Researcher: The target is a Sigma-70 family RNA polymerase sigma factor from Cytobacillus firmus, possibly only one domain of it. The binder is a 64-residue minibinder.

Target sequence: MFKSKEQKFKEIIHLYSNDITRISYSYLKDKELAKDVTQNTFLKAYENFNTIQKKDSIKYWLIRTAVNECKDYLKSSYKKRTTITDEEPLISVELNIDEKFIKQLERTKIRNMLFSIDEKYREILILYYYQDLSLKEISSLLNINENTARTRISRARKVFKEIFDKSGGI

Starting design: MSEEQKEAARFILLVLFAHGGYDEKKLQKLLDKFGFSEEEKEEVRKEVLERYKRKKKDFPEFNQ

This is the structural model for those sequences.
Amino acid sequence: MFKSKEQKFKEIIHLYSNDITRISYSYLKDKELAKDVTQNTFLKAYENFNTIQKKDSIKYWLIRTAVNECKDYLKSSYKKRTTITDEEPLISVELNIDEKFIKQLERTKIRNMLFSIDEKYREILILYYYQDLSLKEISSLLNINENTARTRISRARKVFKEIFDKSGGI
Amino acid sequence: MSEEQKEAARFILLVLFAHGGYDEKKLQKLLDKFGFSEEEKEEVRKEVLERYKRKKKDFPEFNQ
């Protein structure tokens, strides 16, 4: 059976769109900005579809792209930088973003616990336990060595456990 | 239950148990609090156990 590039890409969006939105939301704490990053990430993936590694690396490529866009946004916002093109939303927002999923992200108790944790701990827990990235993948993505990643994961787990216990859990 | 609630449950269970002391009874007690069907609980538990076994190798000092 023959599948078009568009059909293959729709499958990729279905598989990973919620993951990319969750990661973006964890950095930006704003659902509209998370939707923008998600759209840009998949647009870049579509434009680079033929050059992206085999399917077993597409998840990592998407995550790295989204994280880098989030970090760039946070740097720009901190320094009050603005460009005209950054203010235009992508045309295909409604095609790629699950609005029910975004609303659910805002309402979960896990969101509240994660947002009370410092960003460096929050991001590594999400990458390691939500996204199931390896230590090597996390090390490469964050530009830290594996020992640093391991130590930060251990510290982040302890911080999360303390908050989980104080909140009364589930 | 939504897929996001299952992902959140898996995340919480992994973070709490991945550093040592996997305990089937304690895990089951926490899992019961999420309000999943029995089929959903087995789905979540199975994935948590599989990921736990892989991830404990990254932390030999915790001896999982």
């Amino acid at each position: 059976m023959f599948k078009s590039k568009e059909q293959k890409f729709k499958e990729i969006i279905h598989l990973y769109s919620n993951d990319i939105t969750r990661i973006s939301y964890s950095y930006l704490k704003d659902k509209e900005l998370a939707k923008d990053v998600t759209q840009n990430t998949f647009l870049k993936a579509y434009e680079n579809f033929n050059t992206i590694q085999k399917k077993d690396s597409i998840k990592y490529w998407l995550i790295r792209t989204a994280v880098n866009e989030c970090k760039d946004y946070l740097k720009s916002s901190y320094k009050k930088r603005t460009t005209i093109t950054d203010e235009e939303p992508l045309i295909s927002v409604e095609l790629n973003i699950d609005e029910k999923f975004i609303k659910q992200l805002e309402r979960t108790k896990i969101r509240n616990m994660l947002f009370s944790i410092d960003e460096k701990y929050r991001e590594i827990l999400i990458l390691y336990y939500y996204q199931d990235l390896s230590l090597k993948e996390i090390s490469s993505l964050l530009n830290i060595n594996e020992n640093t990643a391991r130590t930060r994961i251990s510290r982040a787990r302890k911080v999360f456990k303390e908050i989980f216990d104080k909140s009364g859990g589930i | 239950m939504s897929e996001e609630q299952k992902e959140a449950a898996r995340f919480i269970l992994l973070v709490l148990f991945a550093h040592g002391g996997y305990d089937e009874k304690k895990l089951q007690k926490l899992l019961d609090k999420f309000g999943f069907s029995e089929e959903e609980k087995e789905e979540v538990r199975k994935e948590v156990l599989e990921r736990y076994k892989r991830k404990k190798k990254d932390f030999p000092e915790f001896n999982q």

Researcher: How does this starting design sit on the target?

Modeller: Helix 1 and helix 3 carry most of the contact. On helix 1, the binder's Phe11 sits among the target's Ile110, Leu114, Leu125, Tyr129, Tyr130 and Phe160, while Leu16 lies against Lys161 and Phe164. Near the start of that helix, Glu4 forms a salt bridge with the target's Arg22. On helix 3, Arg54 and Lys55 both pair with the target's Asp132, and Asp58 hydrogen-bonds to Tyr128. Just beyond, Phe59 rests on Tyr128, Arg150 and Ile153. All of this, like every effect discussed below, comes from a structure prediction model and not from measurement, so real binding may differ.

Researcher: How would D58Q+F59Y, at the end of helix 3 and the loop after it, change the binder's engagement with the target?

Modeller: It is predicted to weaken engagement greatly. Asp58 loses its hydrogen bond to Tyr128, its backbone hydrogen bond to Arg150 and its packing on Leu135; Gln58 has no steady contact. Tyr59 leaves Tyr128, Arg150 and Ile153 for Leu135. The pair can't be separated here, so the starting design remains the running best.

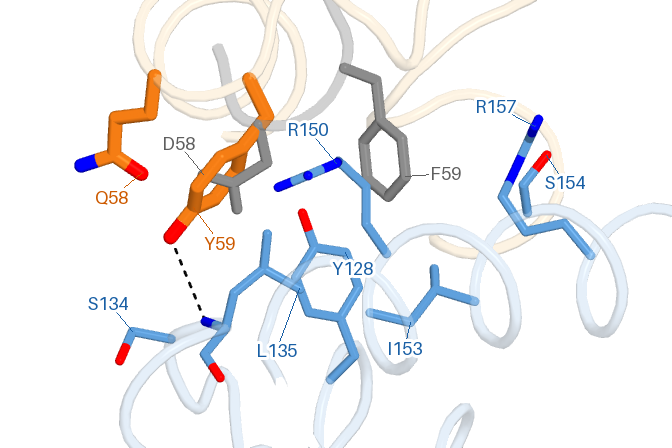
D58Q+F59Y near the target's Tyr128, Leu135, Arg150 and Ile153, with old side chains in gray, new ones in orange and target residues in blue. Only one of the repeated predictions is pictured each time, with dashes for its possible hydrogen bonds; a bond that most other predictions lack is treated as absent in the text.

Researcher: Could you give me your verdict on D58V alone: a help, a hindrance, or neither for binding?

Modeller: A hindrance, by prediction. Val58 still packs on Leu135 and keeps the backbone hydrogen bond to Arg150, but the hydrogen bond to Tyr128 is gone. Valine is nonpolar, so it can replace neither that bond nor aspartate's negative charge, which is a plausible reason for the loss. The running best stays as it is.

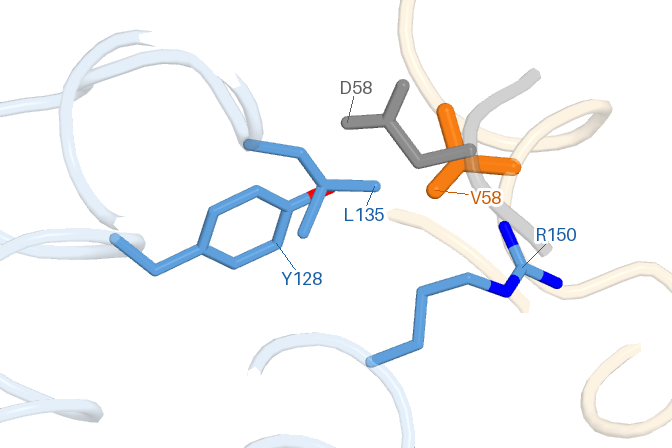
D58V beside the target's Tyr128, Leu135 and Arg150.

Researcher: Give a verdict on Q5R+D58N, one substitution on helix 1 and one on helix 3: tighter, looser, or same binding?

Modeller: Looser, the model predicts. Asn58 keeps all of aspartate's contacts, with Tyr128, Leu135 and Arg150. Arg5 has no steady contact, and Gln5 had only a marginal one with Gln104. Elsewhere, Ser2 loses its hydrogen bond to Gln104, and His19 its packing on Arg157. Asparagine's missing negative charge may matter, but Q5R could contribute too. The running best is unchanged.

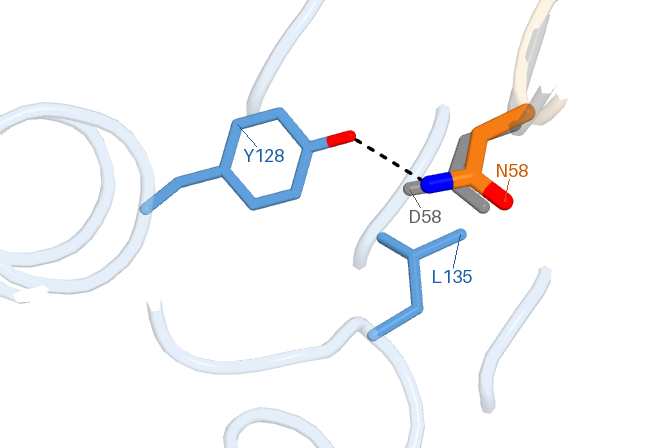
D58N, from the variant Q5R+D58N, beside the target's Tyr128 and Leu135.

Researcher: Suppose F11W+R54H were introduced, on helix 1 and helix 3. What would happen to binding?

Modeller: It would probably weaken, and by a lot. Trp11 gains Ile126 but loses Tyr129, though it keeps most of phenylalanine's other neighbours. His54 makes no steady contact, so Arg54's salt bridge with Asp132 disappears. That lost charge pairing may contribute, but the variant doesn't show which substitution costs more. The starting design stays in place.

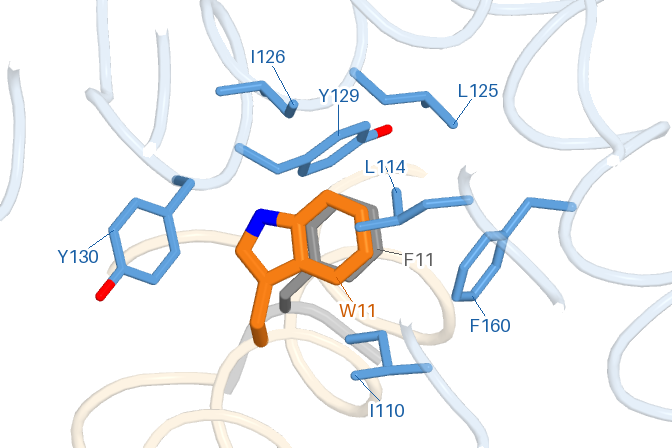
F11W among the target's Ile110, Leu114, Leu125, Ile126, Tyr129, Tyr130 and Phe160.

Researcher: Describe the change in predicted affinity resulting from E7I, on helix 1.

Modeller: Predicted affinity rises. Residue 7 packs on the target's Tyr130 both before and after. Around it, His19 begins to pack on Tyr129 and Phe11 reaches Ile126, while Ser2 loses its hydrogen bond to Gln104. These mixed changes don't clearly explain the gain. The running best now carries E7I.

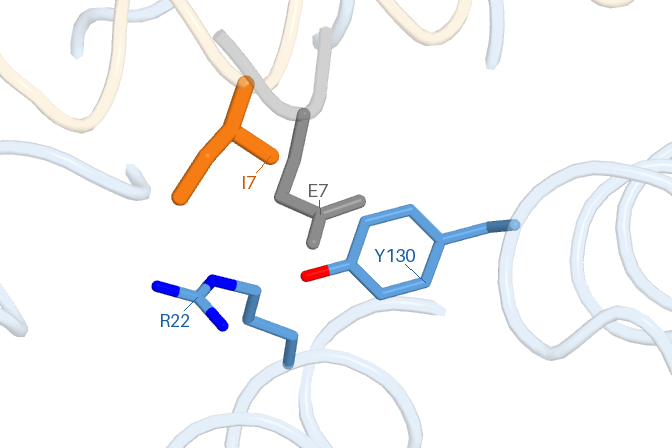
E7I beside the target's Arg22 and Tyr130.

Researcher: How would F62E, in the tail after helix 3, change engagement?

Modeller: It is predicted to leave engagement unchanged. Phe62 has no steady contact, whereas Glu62 hydrogen-bonds to the target's Ser154. The contacts don't say why that new bond brings no benefit. F62E is not carried forward.

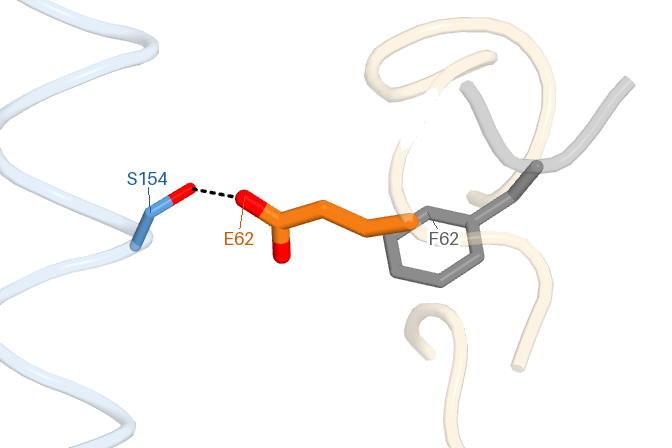
F62E near the target's Ser154, with the old binder laid onto the new pose.

Researcher: And your verdict on D58N by itself, now alongside Ile7: a help, a hindrance, or neither?

Modeller: A hindrance, as predicted. Asn58 keeps the hydrogen bond to Tyr128 and the packing on Leu135, but loses the backbone hydrogen bond to Arg150. As with the valine, the negative charge is gone, and the inference is that this charge is useful near Arg150. D58N is costly without Q5R, whose own effect stays unknown. The running best keeps Asp58.

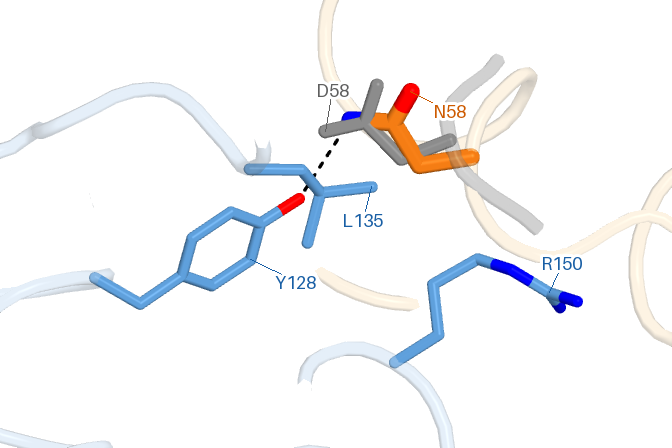
D58N beside the target's Tyr128, Leu135 and Arg150.

Researcher: Give a verdict on L30R, on helix 2: tighter, looser, or same binding?

Modeller: Looser, in the model's view. Leu30 packs on the target's Phe164, while Arg30 makes only marginal contact with Phe164 and Asp165. A charged side chain is probably a poorer match for that nonpolar ring. The running best keeps Leu30.

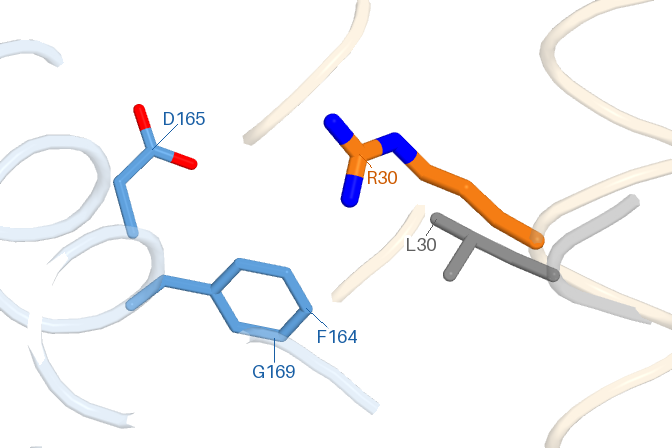
L30R near the target's Phe164, Asp165 and Gly169.

Researcher: Suppose I12V were introduced on helix 1. What would happen to binding?

Modeller: Probably little change at all. Val12 touches the same target residues as isoleucine did: Ile110, Phe160 and Phe164. Both side chains are nonpolar and close in size, which fits the flat prediction. The running best keeps Ile12.

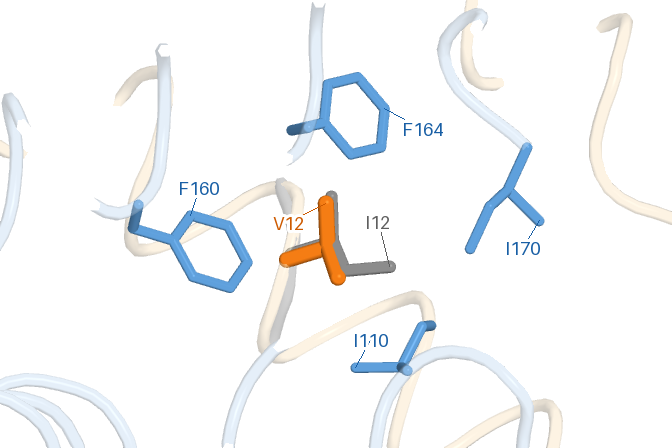
I12V facing the target's Ile110, Phe160, Phe164 and Ile170.

Researcher: Describe the change in predicted affinity resulting from H19Y+K55D, in the loop after helix 1 and on helix 3.

Modeller: Predicted affinity falls sharply. His19 hydrogen-bonds to Tyr129 and packs on it; Tyr19 loses both contacts and sits on Ser154 and Arg157. Lys55 gives up its salt bridge with Asp132, though Asp55 hydrogen-bonds to Tyr128 and Tyr129. Putting an acid near the target's own acid is a likely problem, but the two substitutions remain entangled. The running best is unchanged.

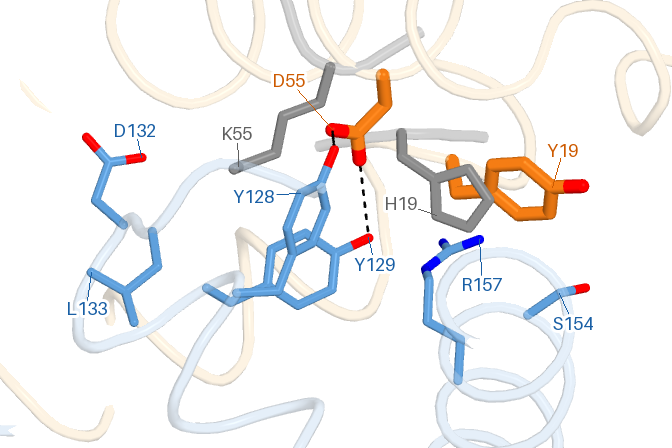
H19Y+K55D near the target's Tyr128, Tyr129, Asp132, Ser154 and Arg157.

Researcher: How would L16E+K55E, on helices 1 and 3, change engagement?

Modeller: It is predicted to weaken engagement greatly, and the binder shifts on the target. Leu16 loses its packing on Phe160, Lys161 and Phe164, and Glu16 finds no steady contact. Glu55 forms a salt bridge with Arg157 in place of lysine's with Asp132. Charge reversal at 55 and a charge in a nonpolar spot at 16 both look unfavourable, but their shares are unknown. The running best stands.

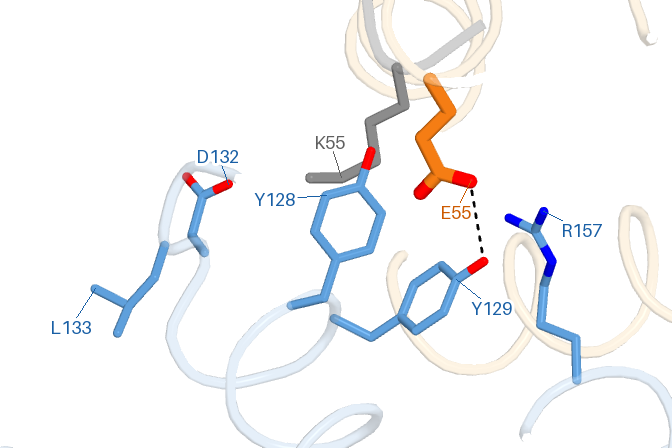
K55E, from the variant L16E+K55E, near the target's Tyr128, Tyr129, Asp132 and Arg157.

Researcher: Your verdict on F11L+K33T, on helices 1 and 2: a help, a hindrance, or neither?

Modeller: A hindrance, and a large one by prediction. Leu11 keeps Leu114, Leu125 and Ile126 but loses Ile110, Tyr129 and Tyr130. Thr33 packs on Ile170, where Lys33 had only a marginal contact. Leucine lacks an aromatic ring to set against the tyrosines, a possible reason, though K33T isn't tested apart from it. Phe11 and Lys33 stay.

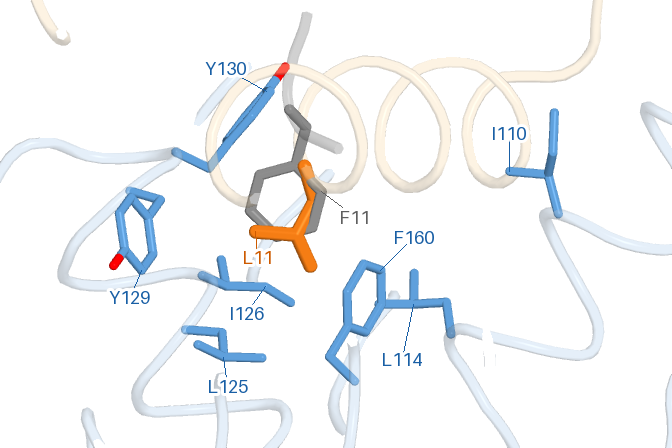
F11L among the target's Ile110, Leu114, Leu125, Ile126, Tyr129, Tyr130 and Phe160.

Researcher: Give a verdict on A8Q+I12A, both on helix 1: tighter, looser, or same binding?

Modeller: Tighter, the model predicts. Gln8 still packs on Ile110. Ala12 keeps Ile110 and Phe160 but gives up Phe164. Nearby, Glu4 adds a salt bridge with Arg111 to the one with Arg22, which may be part of the gain. Neither substitution can claim the credit alone. The running best now carries E7I, A8Q and I12A.

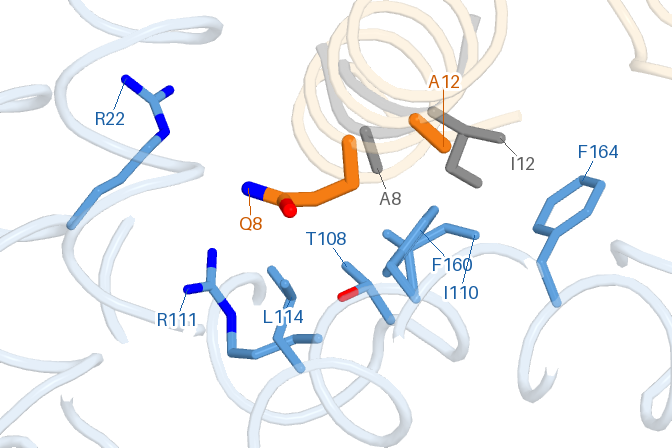
A8Q+I12A near the target's Ile110, Arg111, Phe160 and Phe164.

Researcher: Suppose V15E+K33E were introduced, on helices 1 and 2. What would happen to binding?

Modeller: It would probably weaken severely, with the binder shifting its position. Val15 loses Leu125, Tyr129, Arg157 and Phe160, and Glu15 packs on Phe164 instead. Glu33 still packs on Ile170, as lysine did. Glu4 loses both of its salt bridges. A charge among largely nonpolar neighbours is a plausible fault at 15, but K33E may share the blame. The running best is unchanged.

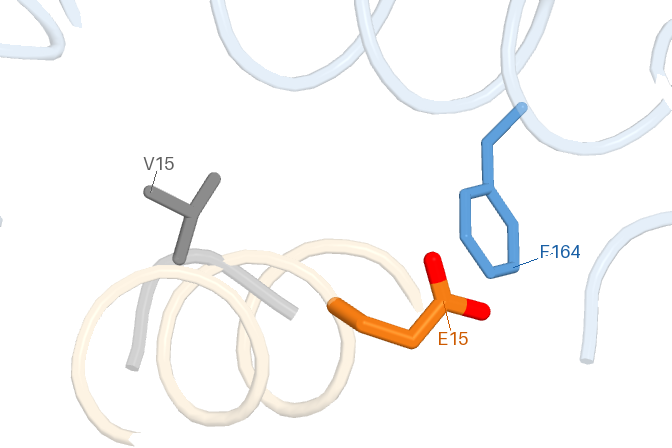
V15E, from the variant V15E+K33E, near the target's Phe164, with the old binder laid onto the new pose.

Researcher: Describe the change in predicted affinity resulting from I7E+F62E, which restores the original glutamate on helix 1 and alters the tail.

Modeller: Predicted affinity holds steady. Ile7 packs on Arg22 and Tyr130; Glu7 hydrogen-bonds to Tyr130 instead. Glu62 again hydrogen-bonds to Ser154. So the benefit seen when Ile7 first came in doesn't clearly persist in this later background, and the contacts don't say why. The running best keeps Ile7 and Phe62.

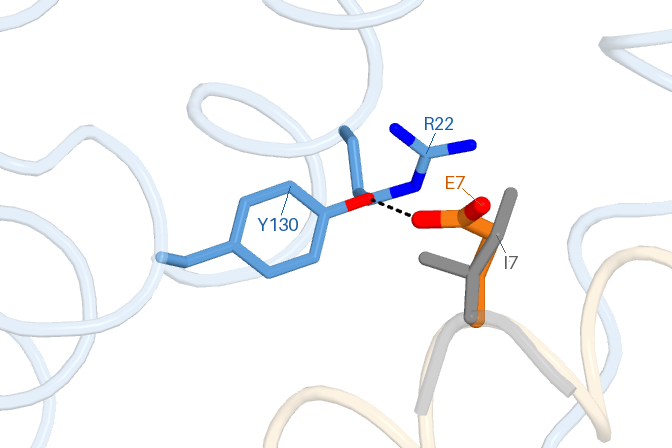
I7E, from the variant I7E+F62E, beside the target's Arg22 and Tyr130.

Researcher: How would H19W, in the loop after helix 1, change engagement?

Modeller: It is predicted to weaken engagement. Trp19 still packs on Arg157 but loses both the hydrogen bond to Tyr129 and the packing on it. Tyr19 lost the same contacts, so the link to Tyr129 may be what histidine contributes. The running best keeps His19.

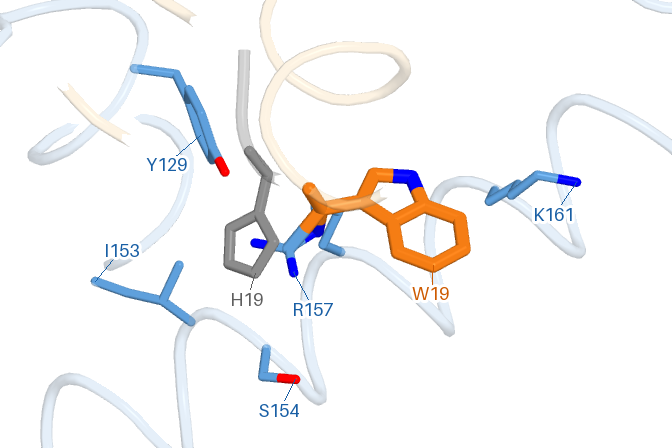
H19W near the target's Tyr129, Ser154, Arg157 and Lys161.

Researcher: Which design comes out on top overall?

Modeller: The one carrying E7I+A8Q+I12A, predicted to bind far better than the starting design.

Final design: MSEEQKIQARFALLVLFAHGGYDEKKLQKLLDKFGFSEEEKEEVRKEVLERYKRKKKDFPEFNQ

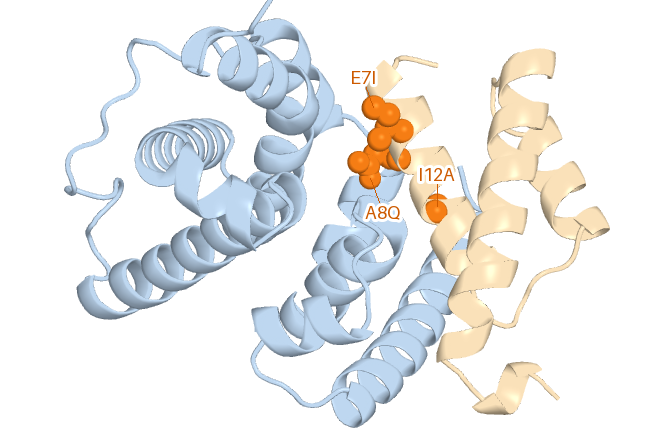
The whole final complex, with the target in pale blue, the binder in pale orange, and Ile7, Gln8 and Ala12 as orange spheres.

Researcher: So what does this target want from a binder?

Modeller: The predictions favor a nonpolar face on helix 1, set against the target's Leu125, Tyr129, Phe160 and Phe164. Phe11 is the best side chain tried at its position, and Val15 and Leu16 look worth keeping, although every substitution at these three was paired with another. On helix 2, Leu30 should stay nonpolar against Phe164; L30R shows that on its own.

Helix 3 calls for charge. Asp58 has the clearest support: valine and asparagine each cost predicted binding alone. Positive side chains at 54 and 55 suit the target's Asp132, and acids at 55 are best avoided, though those tests were also paired. In the loop after helix 1, His19 is favored for its contacts with Tyr129, and tryptophan is a poor swap.

Some positions are more forgiving. Position 12 accepts valine, and alanine when Gln8 comes with it. Position 7 takes isoleucine or glutamate, depending on the background. Glu62 gains a hydrogen bond without any predicted benefit, a reminder that an added contact need not mean tighter binding. Glu4, with its salt bridges to Arg22 and Arg111, looks valuable but is never tested directly, and the role of Lys33 remains open.